# Nanobody substitutions against a Halobacterial output domain-containing protein

The target, a Halobacterial output domain-containing protein from unclassified Caldilineaceae: MPVADGNRQAAARQVLAERLSVVPDSLEFVSEQAVQWSDTSLGCPEPDKAYATVIVPGYRITFQHDGSQYEVHTADETGEDATYPPVSCEGG

The starting nanobody, numbered sequentially along its chain: QVQLQESGGGLVQAGGSLRLSCAASGSTSGLKLMGWYRQAPGKEREFVATITIGRRAYYADSVKGRFTISRDNAKNTVYLQMNSLKPEDTAVYYCAVSRDAYGISYGGDGYWGQGTQVTVSS

This is the structural model for those sequences.
């Protein structure tokens, strides 16, 4: 069963709000795009880190804040305590 | 502050089996990700298998169906059962663990064993 979009977007919003040090409600949702990530970094690889090189289905969720757009990357699986929480990285 | 000890490597004929073990000691609370990587001479270290604290396993395509990863959280130990071994599986196998759910750092919050040699003869 797919995860409800509201739960996914709410989790992504919290991650981005924490990264930007803003209140979550100040983030405007822009879009959500289905993506097949090429490894477990969810498209946010860090240097000097080894990842499992498996395809991870997920989403690219875009928010707008103060004239700029920011992405949060997610998986789509719903296991208990989700295996891969949302992640945001440089790009915005 | 986490030390890893691999064991179970050795020489085996093609078609044979080996079971690798890796015991973690020291400050082992919060290890979310455990896994195995391997490196053949002249090649880069490559992903073999990882397992989360919730026991969800991931495998490289080249080993899927032949290798099984498991973990014993009470013993802080990860295992790799390797069946139907092929000469191309010959490599040093490194145990690795991390408090990060996404990947294993080569420094910082990631920990790597010294490696155990697996040699598969034809």
């Amino acid at each position: 069963m797919p995860v409800a979009d509201g739960n996914r977007q709410a989790a992504a919003r919290q991650v981005l709000a924490e990264r930007l040090s803003v209140v979550p409600d100040s983030l405007e949702f822009v879009s959500e795009q289905a993506v097949q990530w090429s490894d477990t970094s969810l498209g946010c690889p860090e240097p000097d880190k080894a990842y499992a090189t498996v395809i991870v289905p997920g989403y690219r969720i875009t928010f707008q804040h103060d004239g700029s757009q920011y992405e949060v990357h997610t998986a789509d699986e719903t296991g208990e305590d989700a295996t891969y929480p949302p992640v945001s990285c440089e790009g915005g | 502050q986490v030390q890893l000890q691999e064991s179970g490597g050795g020489l085996v004929q093609a078609g044979g089996s080996l079971r690798l073990s890796c015991a973690a000691s020291g400050s082992t609370s919060g290890l979310k990700l455990m896994g195995w990587y391997r490196q053949a001479p002249g090649k880069e270290r490559e992903f073999v298998a990882t397992i989360t604290i919730g026991r969800r396993a991931y495998y490289a395509d080249s080993v899927k169906g032949r290798f099984t990863i498991s973990r014993d959280n009470a013993k802080n130990t990860v295992y790799l059962q390797m069946n139907s071994l092929k000469p191309e599986d010959t490599a040093v196998y490194y145990c690795a663990v991390s408090r990060d759910a996404y990947g294993i750092s080569y420094g910082g919050d990631g920990y790597w064993g010294q490696g155990t040699q697996v040699t598969v003869s034809s």

All structures and outcomes described here are a model's predictions, plausible but untested by experiment.

## Ala101Ser and Gly103Ala

In the binder's CDR3 loop, Ala101 grazes target Thr83 and Tyr84, and Gly103 grazes target Lys49, Ala50 and Tyr51. Do Ala101Ser and Gly103Ala help binding, hinder it, or neither?

They are predicted to hinder it, so the starting design remains the parent, the best design so far. The mutant has no reliable placement on the target. The loop may need glycine's flexibility, though either substitution could be responsible.

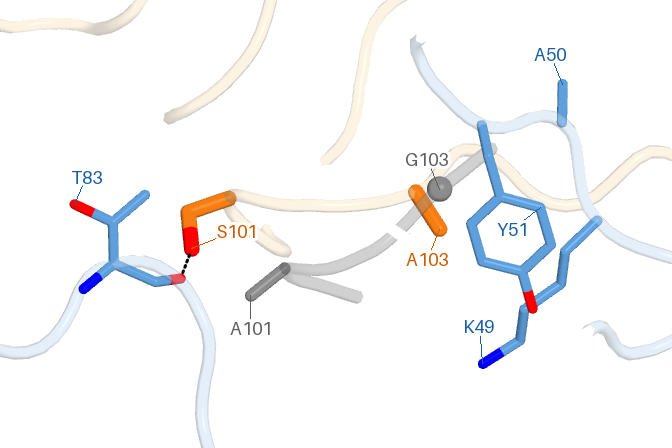
Gly103Ala and Ala101Ser near target Lys49, Ala50, Tyr51 and Thr83, with old side chains gray, new ones orange and target residues blue. Each close-up shows one of several predicted models, with close polar atoms joined by dashes; a bond that most other predictions lack is treated as absent in the text.

## Arg56Thr and Tyr59His

In CDR2, Arg56 forms a salt bridge with target Glu77, and Tyr59 brushes target Val54. After Arg56Thr and Tyr59His, how well does the nanobody bind?

Probably about as well as before, and the parent stays. Thr56 packs against and hydrogen-bonds to target Thr83, perhaps offsetting the lost bridge, while His59 still only brushes Val54.

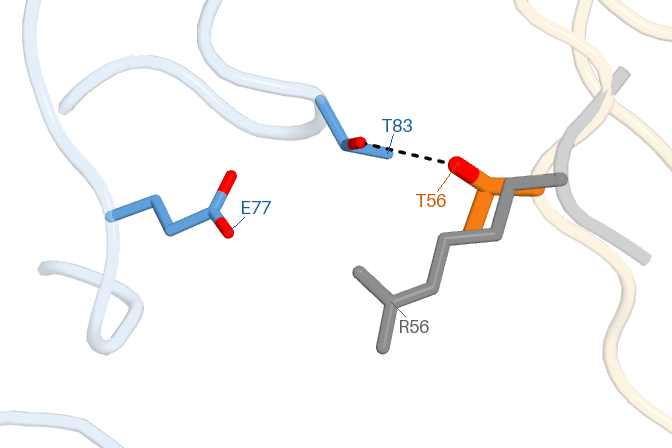
Arg56Thr with target Glu77 and Thr83.

## Tyr58His

Tyr58, in CDR2, rests against target Val54 and Tyr84. How would a mutant differing only by Tyr58His compare in affinity?

Its predicted affinity is higher, and it becomes the parent. His58 keeps the Val54 packing and hydrogen-bonds to Tyr84. The smaller ring, with its polar nitrogens, seems to suit a site offering both a hydrophobic surface and a hydrogen-bond partner.

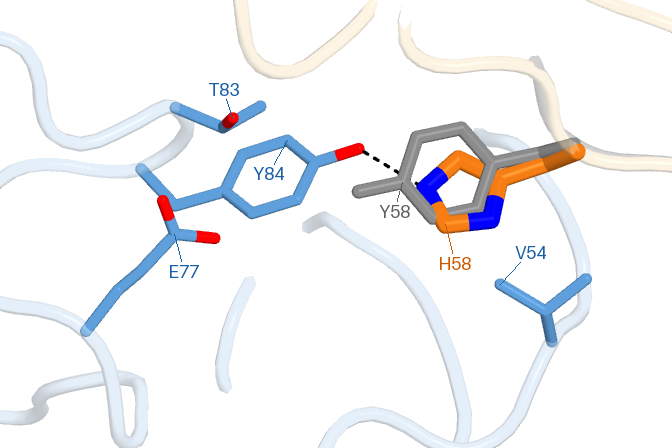
Tyr58His among target Val54, Glu77, Thr83 and Tyr84.

## Asp100Trp and Ile104His

In CDR3, Asp100 forms a salt bridge with target Lys49, and Ile104 hydrogen-bonds to target Ala50, backbone to backbone. What is your verdict on Asp100Trp with Ile104His?

A large predicted hindrance, and neither is kept. The model cannot place this mutant with confidence. Tryptophan removes the charge that pairs with Lys49 and adds bulk, a plausible cause, although His104 may contribute.

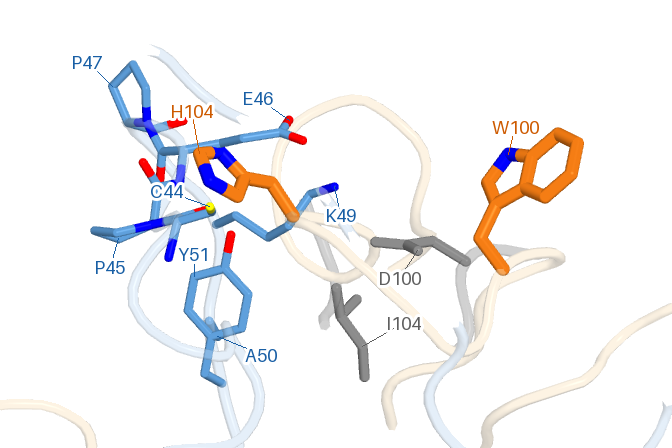
Ile104His and Asp100Trp overlaid on the parent's pose, near target Glu46, Lys49, Ala50 and Tyr51.

## Arg55Gly

Arg55, in CDR2, makes no lasting contact with the target. How well does the nanobody bind after Arg55Gly?

Probably much as before, so the parent keeps arginine. Gly55 makes no lasting contact either, suggesting that this side chain adds little to the interface.

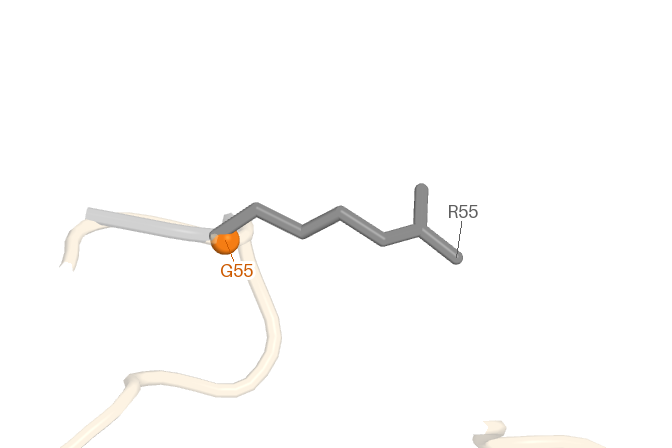
Arg55Gly, with no target residue near enough to draw.

## Tyr102Val and Gly103Asp

Tyr102, in CDR3, lies against target Leu42, Tyr84, Pro85 and Val87, and hydrogen-bonds to Thr40 and the Pro85 backbone. Gly103 skims target Lys49 to Tyr51. Imagine the parent with Tyr102Val and Gly103Asp: how does its affinity compare?

It is predicted to be far lower, and the parent stands. No dependable binding position emerges. Valine lacks tyrosine's reach and hydroxyl, and aspartate may constrain the loop, but the two effects cannot be separated.

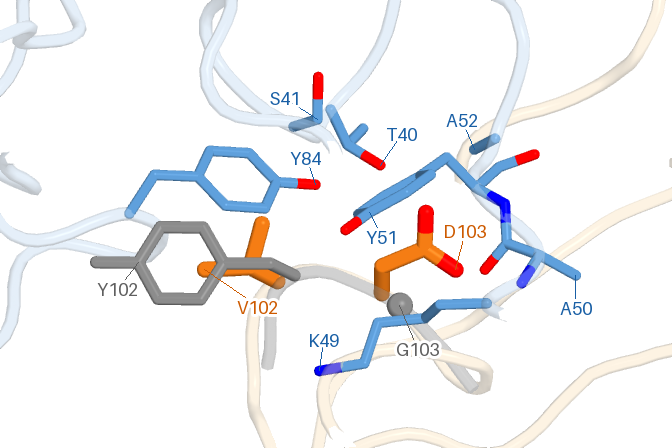
Tyr102Val and Gly103Asp overlaid on the parent's pose, near target Thr40, Lys49 to Ala52, and Tyr84.

## Gly103Arg and Tyr106His

Further along CDR3 from the lightly touching Gly103, Tyr106 covers target Asp48, Lys49 and Ala50 and shares a backbone hydrogen bond with Asp48. Are Gly103Arg and Tyr106His a help, a hindrance, or neither?

A severe hindrance in the model, so both are dropped. The mutant's placement is uncertain. Arginine brings bulk and positive charge near Lys49, while histidine offers less packing surface; either could matter.

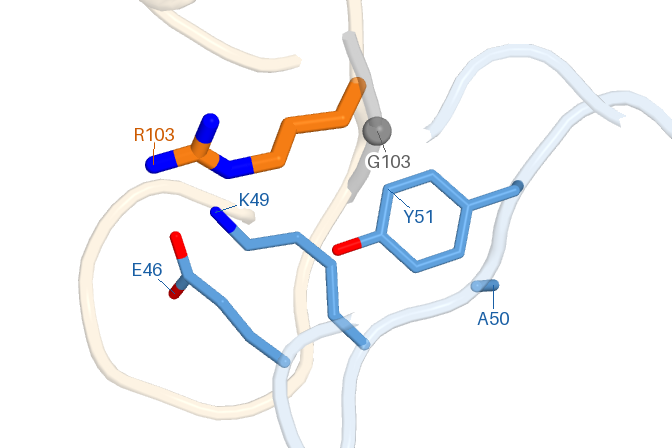
Gly103Arg overlaid on the parent's pose, beside target Glu46, Lys49, Ala50 and Tyr51.

## Ala101Ile and Ser105Tyr

Ala101 only grazes target Thr83 and Tyr84, and Ser105, also in CDR3, only grazes target Asp48 and Lys49. After Ala101Ile and Ser105Tyr, how well does the nanobody bind?

Probably far better, and both join His58 in the new parent. Ile101 packs against Tyr84, while Tyr105 lies against target Glu46 and Lys49 and hydrogen-bonds to Glu46. The larger side chains appear to fill unused space, outweighing binder Tyr102's lost contact with target Leu42. How they share the gain is unknown.

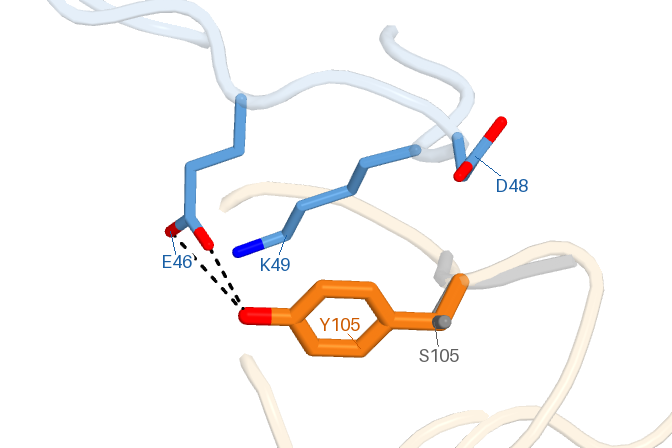
Ser105Tyr with target Glu46, Asp48 and Lys49.

## Gly103Phe and Tyr105Pro

Gly103 skims target Lys49 to Tyr51, and Tyr105 engages target Glu46 and Lys49. How would a mutant carrying Gly103Phe and Tyr105Pro compare in affinity?

Its computed affinity is much lower, and it is discarded. Phe103 does pack against Lys49 and Tyr51, but Pro105 loses Glu46, and binder Asp100 loses its salt bridge. Replacing flexible glycine and adding rigid proline may distort the loop.

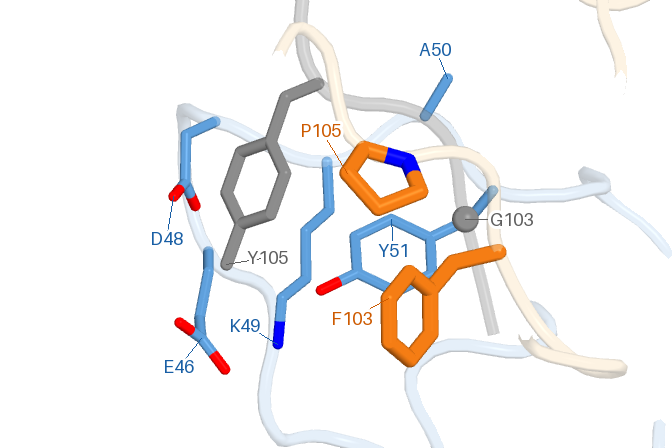
Tyr105Pro and Gly103Phe beside target Glu46 and Asp48 to Tyr51.

## Asp100Glu and Gly103Ser

Asp100 packs and pairs its charge with target Lys49, which Gly103 also brushes. Would Asp100Glu with Gly103Ser help, hinder, or do neither?

The pair is predicted to hinder greatly, leaving the parent unchanged. No convincing complex emerges, although the negative charge is preserved. Glutamate's extra length may spoil the geometry, or the loop may depend on its glycine.

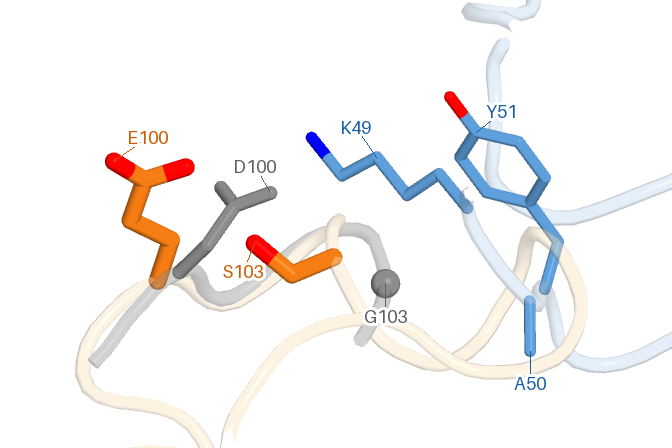
Gly103Ser and Asp100Glu overlaid on the parent's pose, near target Lys49, Ala50 and Tyr51.

## Ile101Phe and Tyr105Met

Ile101 rests on target Tyr84, and Tyr105 on target Glu46 and Lys49. How well does the nanobody bind with Ile101Phe and Tyr105Met?

Probably far less well, and neither carries forward. The model finds no trustworthy arrangement. Methionine cannot reproduce tyrosine's hydrogen bond to Glu46, and phenylalanine may fit less neatly than isoleucine.

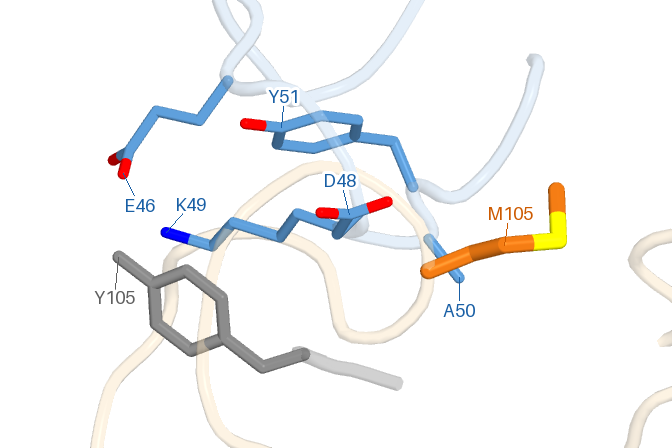
Tyr105Met overlaid on the parent's pose, near target Glu46 and Asp48 to Tyr51.

## Ile104Tyr and Tyr106Asp

Ile104 and Tyr106 make backbone hydrogen bonds to target Ala50 and Asp48 respectively, and Tyr106 also covers Asp48 to Ala50. How would affinity compare after Ile104Tyr and Tyr106Asp?

It is expected to be far lower, so the parent stays. Both backbone bonds survive, but Asp106 packs only against Asp48, whose like charge may repel it. Binder Ile101 and Tyr105 also lose target Tyr84 and Glu46 respectively, suggesting that the loop shifts.

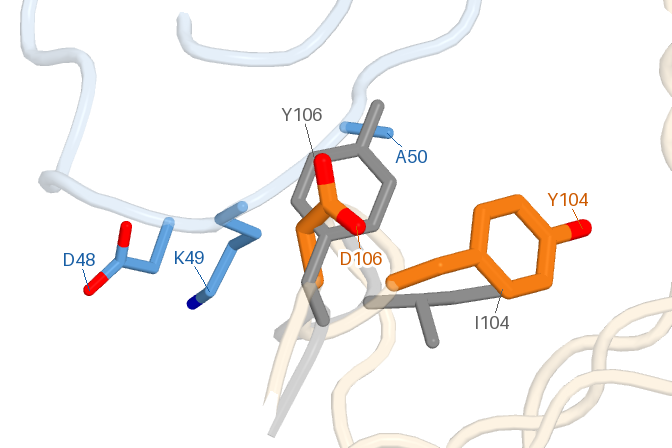
Tyr106Asp and Ile104Tyr with target Asp48, Lys49 and Ala50.

## Ile101Trp and Tyr105Gly

In the parent, Ile101 meets target Tyr84, and Tyr105 meets target Glu46 and Lys49. What is your verdict on Ile101Trp with Tyr105Gly?

A major predicted hindrance, and both are set aside. Trp101 trades Tyr84 for target Thr83 and Pro85, and Gly105 loses Glu46. Binder Tyr102 gains contact with target Leu42 and Tyr51, but apparently not enough to compensate.

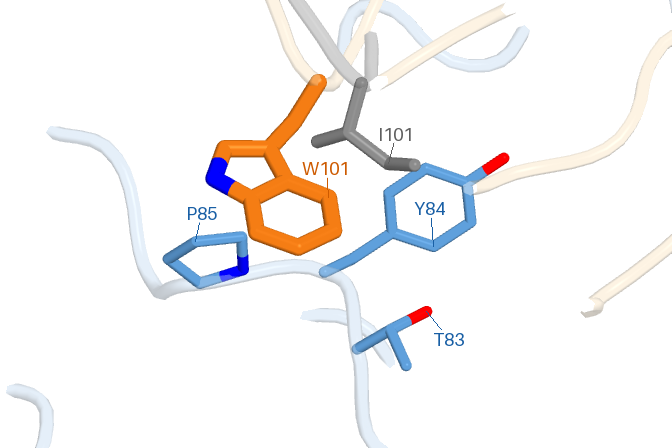
Ile101Trp with target Thr83, Tyr84 and Pro85.

## Arg56Lys

In the current parent, Arg56 leans on target Thr83. After Arg56Lys, how well does the nanobody bind?

Probably about as well, and arginine stays. Lys56 also leans on Thr83. With the earlier threonine mutant, this suggests a tolerant position.

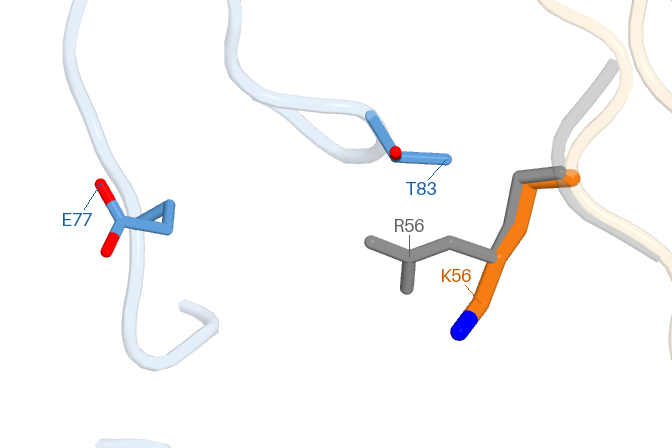
Arg56Lys with target Glu77 and Thr83.

## Tyr105Val

Tyr105 hydrogen-bonds to target Glu46 and packs against it and Lys49. Imagine a mutant differing only by Tyr105Val: how does its affinity compare?

The modelled affinity is far lower, so tyrosine is retained. Val105 merely grazes target Asp48 and Lys49, much as serine, proline and glycine do. This lone substitution isolates the importance of Tyr105, probably for its ring and its hydroxyl's reach to Glu46.

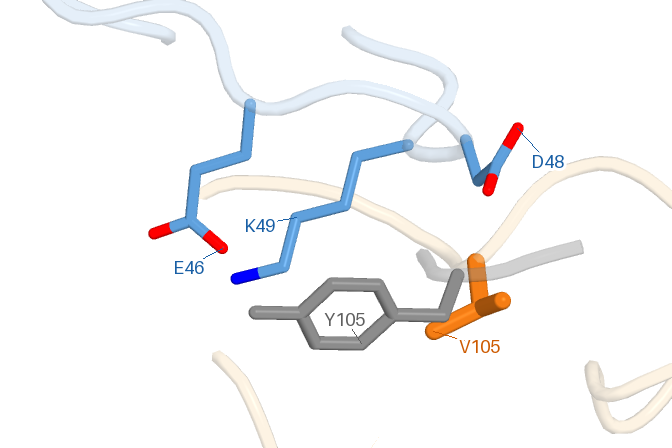
Tyr105Val with target Glu46, Asp48 and Lys49.

## Ser29Phe

Ser29, in CDR1, has no persistent contact with the target. Is Ser29Phe a help, a hindrance, or neither?

A large hindrance, the model predicts, and serine stays. The mutant cannot be reliably positioned, which the contacts do not explain.

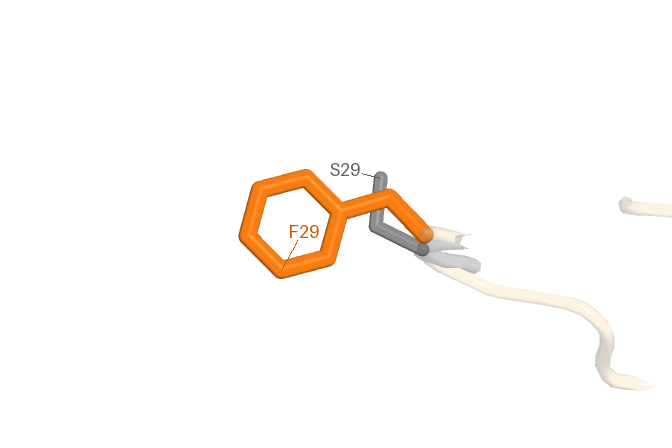
Ser29Phe overlaid on the parent's pose, with no target residue near enough to draw.

## What this target wants

The best design carries Tyr58His, Ala101Ile and Ser105Tyr. It is predicted to bind far better than the starting nanobody, with moderate confidence in its interface.

Its sequence: QVQLQESGGGLVQAGGSLRLSCAASGSTSGLKLMGWYRQAPGKEREFVATITIGRRAHYADSVKGRFTISRDNAKNTVYLQMNSLKPEDTAVYYCAVSRDIYGIYYGGDGYWGQGTQVTVSS

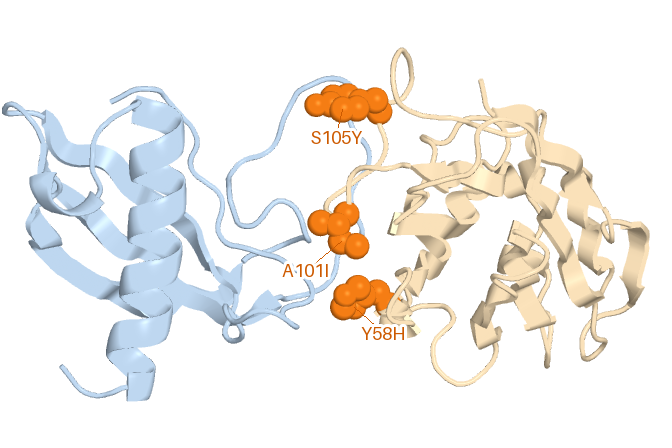
The final complex, with the target pale blue, the binder pale orange and the substituted side chains as orange spheres.

The predictions favor a binder that grips the target's loops mainly through CDR3. Along target Glu46 to Ala50, they favor Tyr105 reaching Glu46, acidic Asp100 pairing with Lys49, aromatic Tyr106, and backbone hydrogen bonds from positions 104 and 106. Around target Tyr84 and Pro85, they favor hydrogen-bonding His58, aliphatic Ile101 and aromatic Tyr102. Framework residues Tyr37, Phe47 and Trp112, never varied, add packing on target Ala50, Ala52 and Val54.

Support from single substitutions is clearest for His58 and Tyr105, while binder positions 55, 56 and 59 appear tolerant. The predictions argue against shrinking Tyr105 or placing phenylalanine at 29. They also favor keeping Gly103: every mutant replacing it fares worse, although each carries a second substitution.